# Substitutions in a minibinder against a Paenibacillus desuccinylase-family protein

The binder covers a surface made mostly of loops, with a few helical residues, on a succinylglutamate desuccinylase/aspartoacylase catalytic domain-containing protein from Paenibacillus. This surface mixes exposed nonpolar side chains with several arginines, and the 90-residue minibinder meets it with its third and fourth helices. All structures and outcomes here are computed by a structural model, so the effects are plausible predictions that no measurement has verified.

Target sequence: MSVRQHTLAPNTAFATPYYVINSHRSGPVFMIVSGIHGNEPASIAAAQALAGKFQRSELTLGRGKLIIVPLVNQRAYRRKSRGVPDLNRTFPHTAKYRAGHPLSDALFALAKRHRPVWYLDLHEANGLSQHNPRRVGQTLMVSRGTRAASAARRIISIMNRSVSVPSYRFNIKHRERAGTSRMAVQQLLGAKAVTVETCWSLDFALRVKYQQRIVRHFLKAAGMMN

Starting binder sequence: KKKKSLKEIMEEIKEEMEKFSFFNKEDMKELDKIIEKVEKSGDVYEIMEEYWDFLENLIDEAENEEQQEAKEKMKKKFTKFVVEYYLEEE

The predicted pose of the binder on its target:
């Protein structure tokens, strides 16, 4: 297993590090992004912690290749803001469309170059979905009738066995919005794509734990970890 | 290349909006309120975020493909401005 650091959008004011974990065994490509929004810190902390664990060999990748972009929007993170433009409205809707933002263009180009089978976009949200069906906190977002949806249902079942507070339990949402990274990679590149949403109202450490556990369950489902 | 101010790009987009009948008085009033905040020494990032939300709401309200395309073009124009703003902030 090797871990190499690279730069997204290099030689620009938007540059941010990403990591390529290579098992050196045949298998799927799995891509994880976090920090498309800068005010969702538990997702960012979870992605950074996972990358660090692979770098220190505290986790090993059994098969395939894993790409982690822990903090896409550095400027939004420093400002503790969602970011302007909202980067998750700038991804392509058609093969010929270009977002015109260096980060979303570079992130999509990275995904296109590596051709991930799995794509996870890590987020947080205001409001528990168990309290209000219009909210998305504590959800996995997937498109109906996909293999991503089937995997998400199984993983939610596993996660919820250890979620004792009923309002914290995860559920599925089927929202689709043009310009998001999930929809772009799914529709244009054919990936099994999931958006992960922890809820801001939960304790920070718990949100980080949930993000890491969900990612590890998807990696296991992909046959990339035991 | 001439550098545009935040006010100048917002006024430019306002002029483009005025060419279309599907932008109502309430849309134009809301835009004017946001432009006014630039003059009151507000946080540039907060004003850009508010303007972005305004553009997204316009897109969400589009009733047909013609309206959608016009509103998306304005969003792309503002995106280009913000990217250039960030590149020149140093």
């Amino acid at each position: 297993m090797s871990v190499r650091q690279h730069t997204l959008a290099p030689n620009t004011a938007f540059a941010t590090p990403y990591y390529v974990i290579n098992s050196h065994r045949s298998g799927p490509v799995f891509m994880i992004v976090s920090g498309i929004h800068g005010n969702e810190p538990a997702s960012i902390a979870a992605a950074q912690a996972l990358a660090g664990k692979f770098q220190r060999s505290e986790l090993t990748l059994g098969r395939g290749k894993l790409i982690i972009v822990p903090l896409v929007n550095q400027r939004a993170y420093r400002r503790k803001s969602r970011g302007v433009p909202d980067l998750n409205r700038t991804f392509p809707h058609t093969a010929k469309y270009r977002a015109g933002h260096p980060l979303s263009d570079a992130l999509f180009a990275l995904a296109k170059r590596h051709r991930p089978v799995w794509y996870l976009d890590l987020h947080e949200a205001n409001g528990l979905s168990q309290h209000n069906p219009r909210r998305v906190g504590q959800t996995l977002m997937v498109s109906r009738g996909t293999r991503a949806a089937s995997a998400a249902r199984r993983i939610i079942s596993i996660m919820n066995r250890s979620v004792s507070v009923p309002s914290y339990r995860f559920n599925i949402k089927h929202r689709e919005r043009a310009g998001t990274s999930r929809m772009a990679v799914q529709q244009l590149l054919g990936a099994k794509a999931v958006t992960v949403e922890t809820c801001w109202s939960l304790d920070f450490a718990l949100r980080v734990k949930y993000q890491q556990r969900i990612v590890r369950h998807f990696l296991k489902a992909a046959g990339m970890m035991n | 290349k001439k550098k545009k101010s935040l006010k100048e790009i917002m006024e430019e987009i306002k002029e483009e909006m005025e060419k279309f009948s599907f932008f109502n008085k309430e849309d134009m009033k809301e835009l004017d309120k946001i432009i006014e905040k630039v003059e009151k020494s507000g946080d540039v990032y907060e004003i850009m975020e508010e303007y972005w939300d305004f553009l997204e709401n316009l897109i969400d309200e589009a009733e047909n493909e013609e309206q959608q395309e016009a509103k998306e073009k304005m969003k792309k124009k503002f995106t280009k401005f913000v990217v250039e703003y960030y590149l020149e902030e140093e």

Each step makes one substitution in the best design so far and is compared with that design.

## Step 1: position 56

Changing E to Y at position 56 is predicted to weaken binding sharply, and the starting design is kept. In the binder's third helix, E56 lies against target R89 and forms salt bridges with R89 and R177. The variant has no reliable modelled placement, probably because a neutral, bulky tyrosine cannot replace that charge pairing.

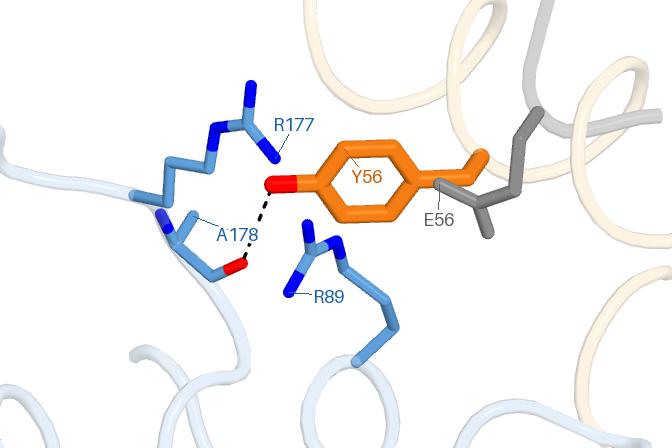
E to Y at position 56 with target R89, R177 and A178; in all close-ups the old side chain is gray, the new one orange and the target's residues blue. Only one of the repeated predictions is pictured each time, with dashes for its possible hydrogen bonds; the text follows the consensus of the predictions, so the two can differ.

## Step 2: position 87

The substitution of L to E at position 87 is predicted to improve binding and is carried forward. Near the end of the fourth helix, the leucine rests against target F14, whereas the glutamate only grazes A13 and F14. Binder Y86 also gains a backbone hydrogen bond to target R75. An extra negative charge may suit this arginine-rich surface, although the glutamate forms no salt bridge.

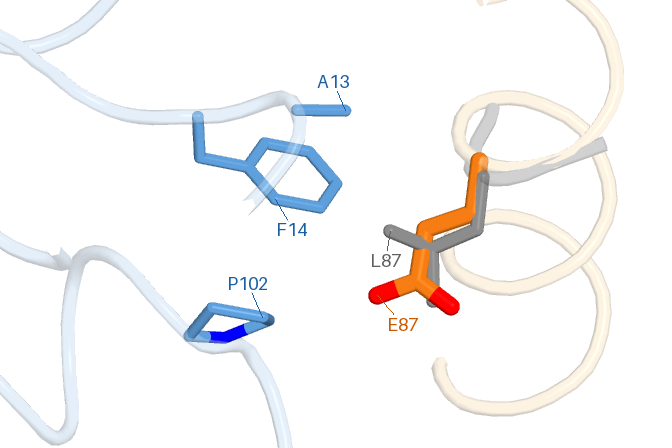
L to E at position 87 beside target A13, F14 and P102.

## Step 3: position 79

With T to K at position 79, the modelled interaction gets much weaker, so threonine stays. This fourth-helix residue fits against target P85 and H101. The model cannot place the lysine variant with confidence, which suggests that a long, charged side chain is a poor match for the space a compact threonine fills.

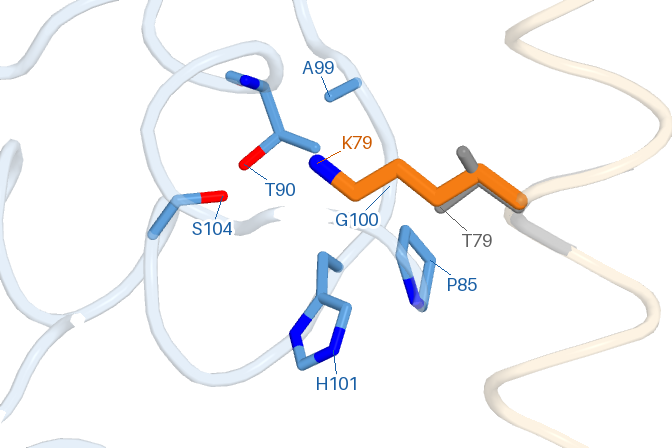
T to K at position 79, overlaid on the earlier pose, with target P85, H101 and neighbouring residues.

## Step 4: position 78

The variant with F to H at position 78 is far inferior by the score and is dropped. Binder F78, in the fourth helix, only brushes target V84, so its direct contact does little to explain why the variant's placement becomes uncertain. The phenylalanine may support the binder's own helix packing in a way the more polar histidine cannot.

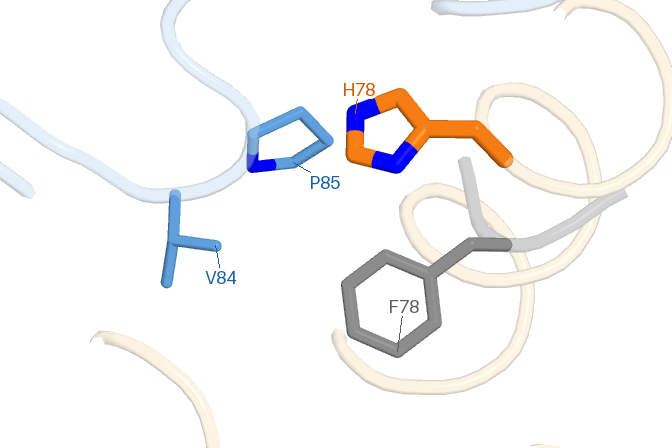
F to H at position 78, overlaid on the earlier pose, with target V84 and P85.

## Step 5: position 52

Substituting W to R at position 52 is predicted to be highly damaging, and tryptophan is retained. From the third helix, its broad ring lies across target V84, P85, D86 and R89. Arginine yields no dependable complex, plausibly because it removes that aromatic surface and brings a positive charge close to target R89.

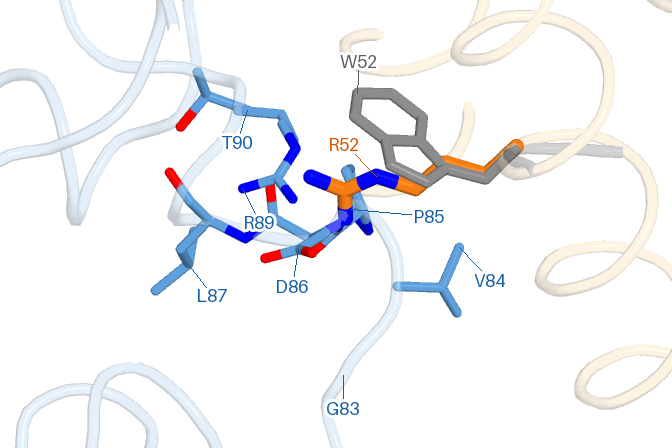
W to R at position 52, overlaid on the earlier pose, with target V84, P85, D86, R89 and neighbouring residues.

## Step 6: position 83

The change of V to Y at position 83 is predicted to impair binding severely and is not kept. The valine, in the fourth helix, nestles among target F14, H101 and P102. The model finds no convincing arrangement for the variant, and the likely cause is that tyrosine is too large for a space bounded by these rings.

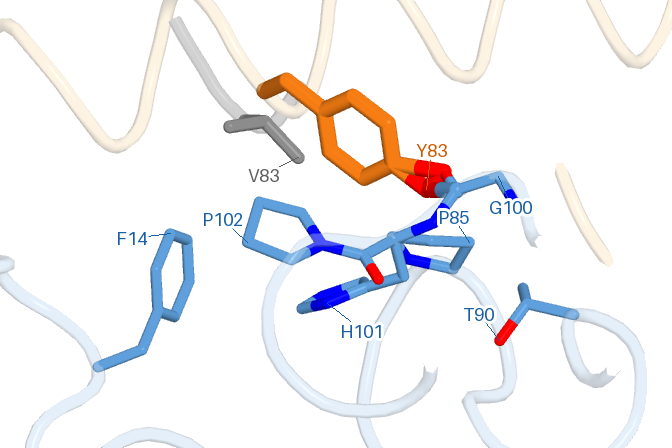
V to Y at position 83 among target F14, H101, P102 and neighbouring residues.

## Step 7: position 72

After E to P at position 72, the modelled interaction is far weaker, and glutamate remains. Binder E72 makes only glancing contact with target H93 and Y97, which seems too little to account for the variant's uncertain placement. Proline lacks the backbone NH that a helix needs, so distortion of the fourth helix is a more plausible cause.

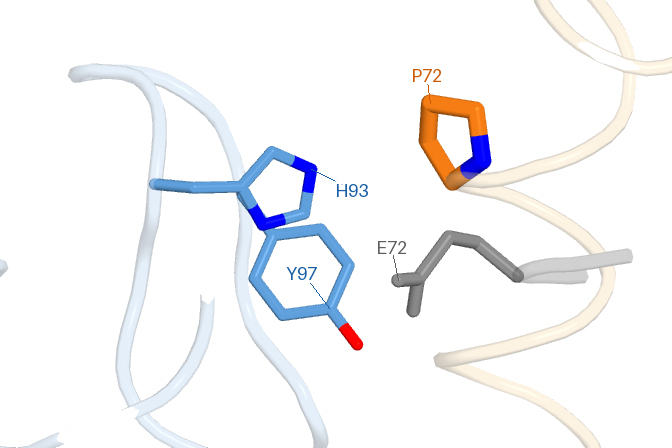
E to P at position 72, overlaid on the earlier pose, with target H93 and Y97.

## Step 8: position 48

Changing M to T at position 48 is predicted to weaken binding greatly, so methionine is kept. Binder M48 extends from the third helix to target V84. With threonine, the complex is no longer modelled reliably. This shorter, more polar side chain probably cannot cover the valine as methionine does.

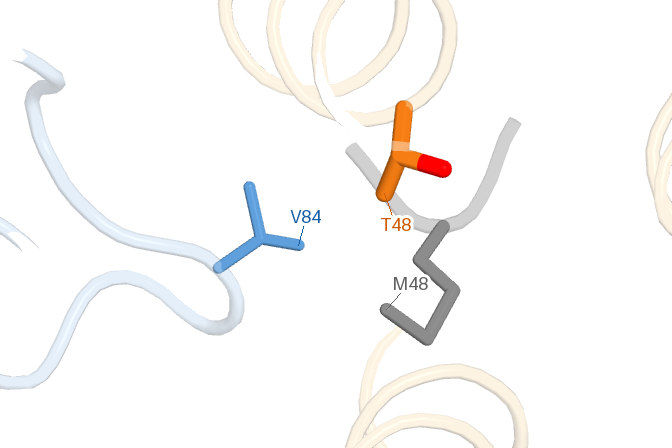
M to T at position 48 beside target V84.

## Step 9: position 86

The design with Y to L at position 86 is inferior by the score and is set aside. In the fourth helix, the tyrosine contacts target F14, R75 and V84 and hydrogen-bonds to the backbone of V84. Leucine preserves the contacts with F14 and R75, including the bond from the binder's backbone to R75, but loses both interactions with V84. Binder W52 also loses contact with target R89. Tyrosine's reach and hydroxyl appear to be what leucine lacks.

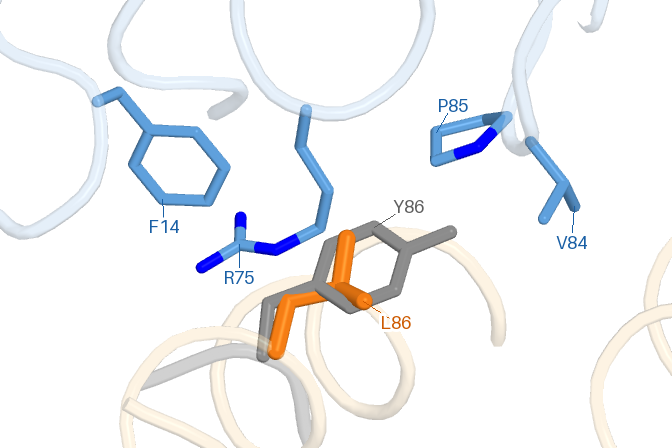
Y to L at position 86 with target F14, R75, V84 and P85.

## Step 10: position 52

A substitution of W to P at position 52 is predicted to impair binding heavily and is discarded. The ring that covers target V84, P85, D86 and R89 is gone, and the variant has no trustworthy placement. Proline offers little surface in exchange and may also kink the third helix.

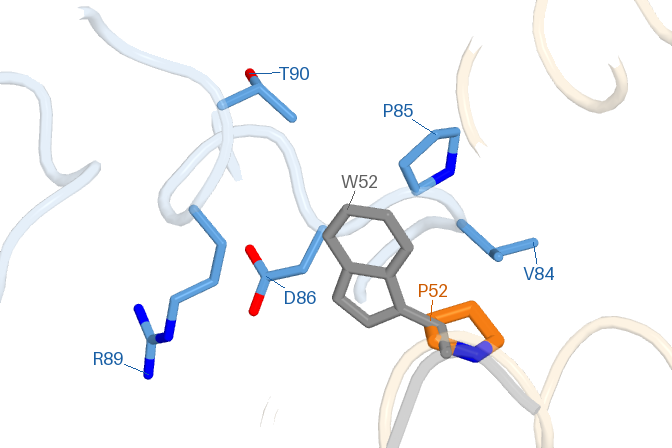
W to P at position 52, overlaid on the earlier pose, with target V84, P85, D86, R89 and T90.

## Step 11: position 52

With W to H at position 52, the modelled interaction gets weaker, and tryptophan again stays. Histidine still touches target P85 and D86 and adds a hydrogen bond to the D86 backbone, but it no longer reaches V84 or R89. Binder F78 settles against target V84, while binder M48 loses V84 and binder T79 loses P85. A small aromatic ring seems to preserve the docking but leave the loop less well covered.

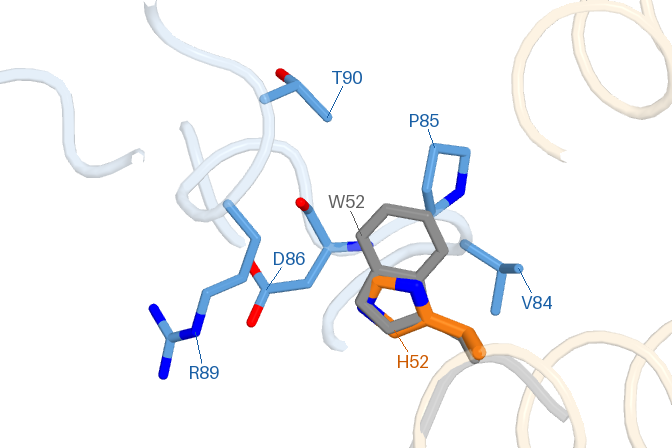
W to H at position 52 with target V84, P85, D86, R89 and T90.

## Step 12: position 52

The variant with W to K at position 52 is markedly inferior by the score and is not adopted. As with arginine, the tryptophan's contacts give way to an uncertain placement. A flexible, positive chain is probably a poor substitute for a flat ring against target V84 and P85, especially so near target R89.

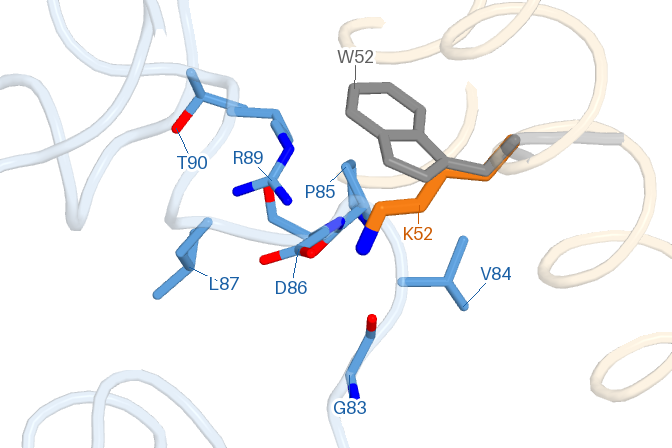
W to K at position 52, overlaid on the earlier pose, with target V84, P85, D86, R89 and neighbouring residues.

## Step 13: position 48

Substituting M to L at position 48 is predicted to weaken binding, so methionine remains. Leucine still contacts target V84, and binder F78 now does too, but binder W52 and Y86 both lose their packing against it. Nonpolar character may explain why leucine fares better than threonine, while methionine's unbranched chain may let the neighbouring rings fit more closely.

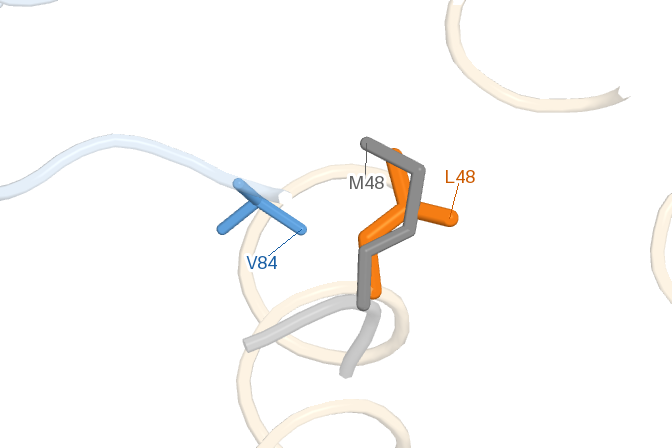
M to L at position 48 beside target V84.

## Step 14: position 86

The change of Y to N at position 86 is predicted to be very damaging and is left behind. Tyrosine spans target F14, R75 and V84, whereas the asparagine variant cannot be positioned with confidence. Asparagine can form hydrogen bonds, but it is probably too short to reach the V84 backbone and too polar to keep the packing that leucine retains.

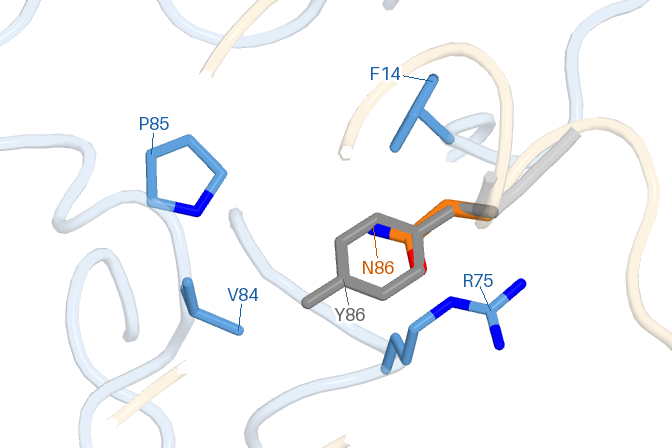
Y to N at position 86 with target F14, R75, V84 and P85.

## Step 15: position 52

Changing W to Y at position 52 is predicted to impair binding, and the best design so far is unchanged. Tyrosine keeps contact with target V84, P85 and D86 and hydrogen-bonds to the D86 backbone, but loses R89. Binder E72 gains contact with target Y97. However, binder E56 loses its salt bridge to R89, and binder M48 and T79 lose target V84 and P85, respectively. As with histidine, the new hydrogen bond apparently does not make up for a smaller ring.

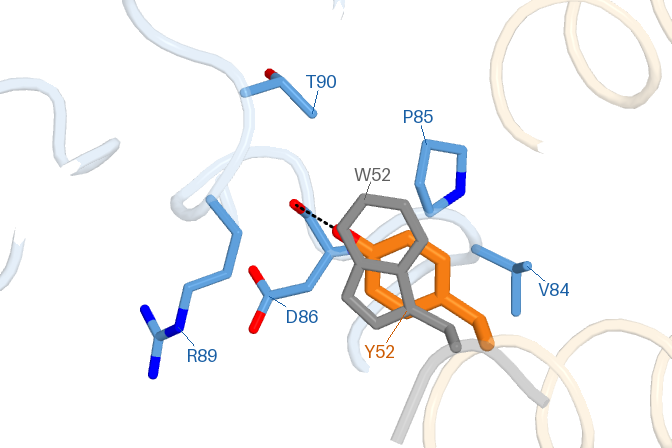
W to Y at position 52 with target V84, P85, D86, R89 and T90.

## Step 16: position 86

The modelled interaction becomes much weaker with Y to D at position 86, so tyrosine stays. Although aspartate could in principle pair with target R75, the variant has no reliable placement. Together with the asparagine result, this suggests that nonpolar bulk against target F14 and R75 matters more here than complementary charge.

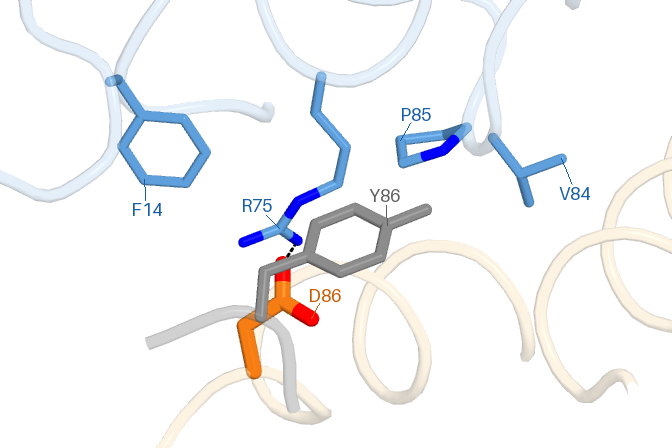
Y to D at position 86 with target F14, R75, V84 and P85.

## Step 17: position 75

The substitution of K to R at position 75 is predicted to strengthen binding and is carried forward alongside E87. The lysine, in the binder's fourth helix, hydrogen-bonds to the backbone of target R89, whereas the arginine only skims that residue. Binder Y86 also loses its backbone hydrogen bond to target R75. The positive charge is conserved, and these contact changes do not explain the gain.

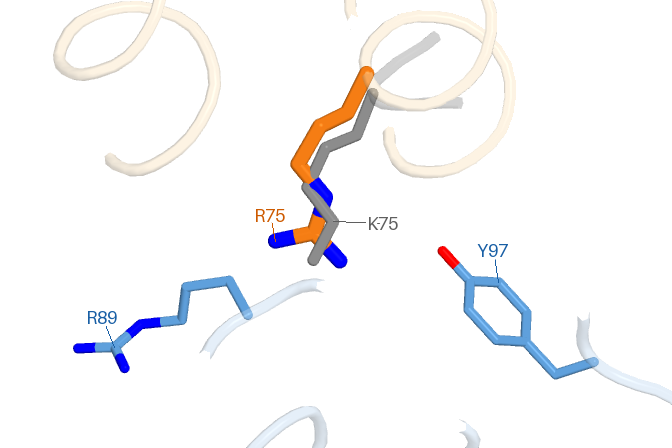
K to R at binder position 75 with target R89 and Y97.

## Step 18: position 56

Substituting E to K at position 56 is predicted to weaken binding sharply, and glutamate is retained. In the best design so far, E56 lies against target R89 and forms a salt bridge with it, while lysine makes no persistent contact with the target. Repulsion may contribute, but the large drop with neutral tyrosine points to loss of the negative charge as the shared cause.

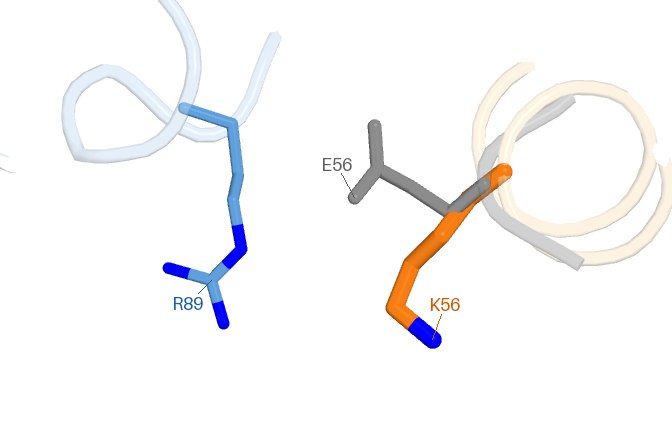
E to K at position 56 beside target R89.

## The final design

The best design overall combines L to E at position 87 with K to R at position 75. It is far superior to the starting design by the score, and its interface is modelled with confidence.

Final binder sequence: KKKKSLKEIMEEIKEEMEKFSFFNKEDMKELDKIIEKVEKSGDVYEIMEEYWDFLENLIDEAENEEQQEAKEKMRKKFTKFVVEYYEEEE

In this model, binder E87 rests against target F14 and hydrogen-bonds to the A13 backbone. Binder E89 keeps its salt bridge to target R75, and binder E90 forms salt bridges with target R75 and R78. Binder K76 now contacts target A99 and the R98 backbone.

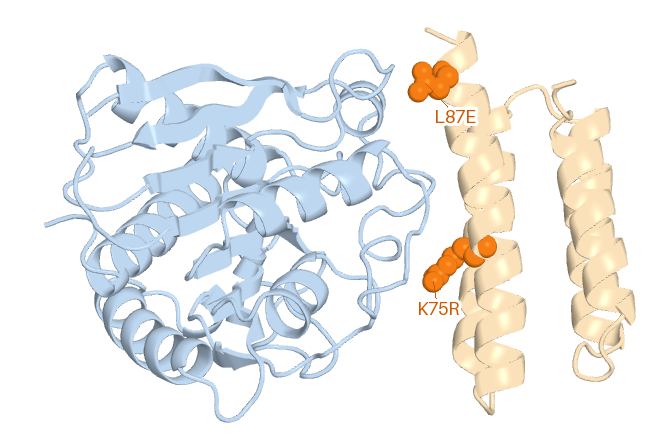
The whole final complex, with the target pale blue, the binder pale orange and the side chains that differ from the start as orange spheres.

## What this target wants from a binder

The predictions favor close, largely nonpolar coverage of the target loop around V84 and P85. Tryptophan is preferred at binder position 52, methionine at 48 and tyrosine at 86, where it also bonds to the V84 backbone. Compact side chains suit positions 79 and 83, with threonine and valine fitting beside target H101. Phenylalanine is preferred to histidine at 78, despite its marginal contact.

Around this centre, the predictions favor glutamate at binder position 56, paired with target R89, and glutamate over leucine at 87, within the acidic end of the binder near target R75 and R78. Arginine is favored over lysine at binder position 75, for reasons that remain unclear.

The changes predicted to be most damaging, and so best avoided, are non-aromatic residues at 52, short polar residues at 48 or 86, much larger side chains at 79 or 83, histidine at 78, loss of the negative charge at 56, and proline within the contacting helices.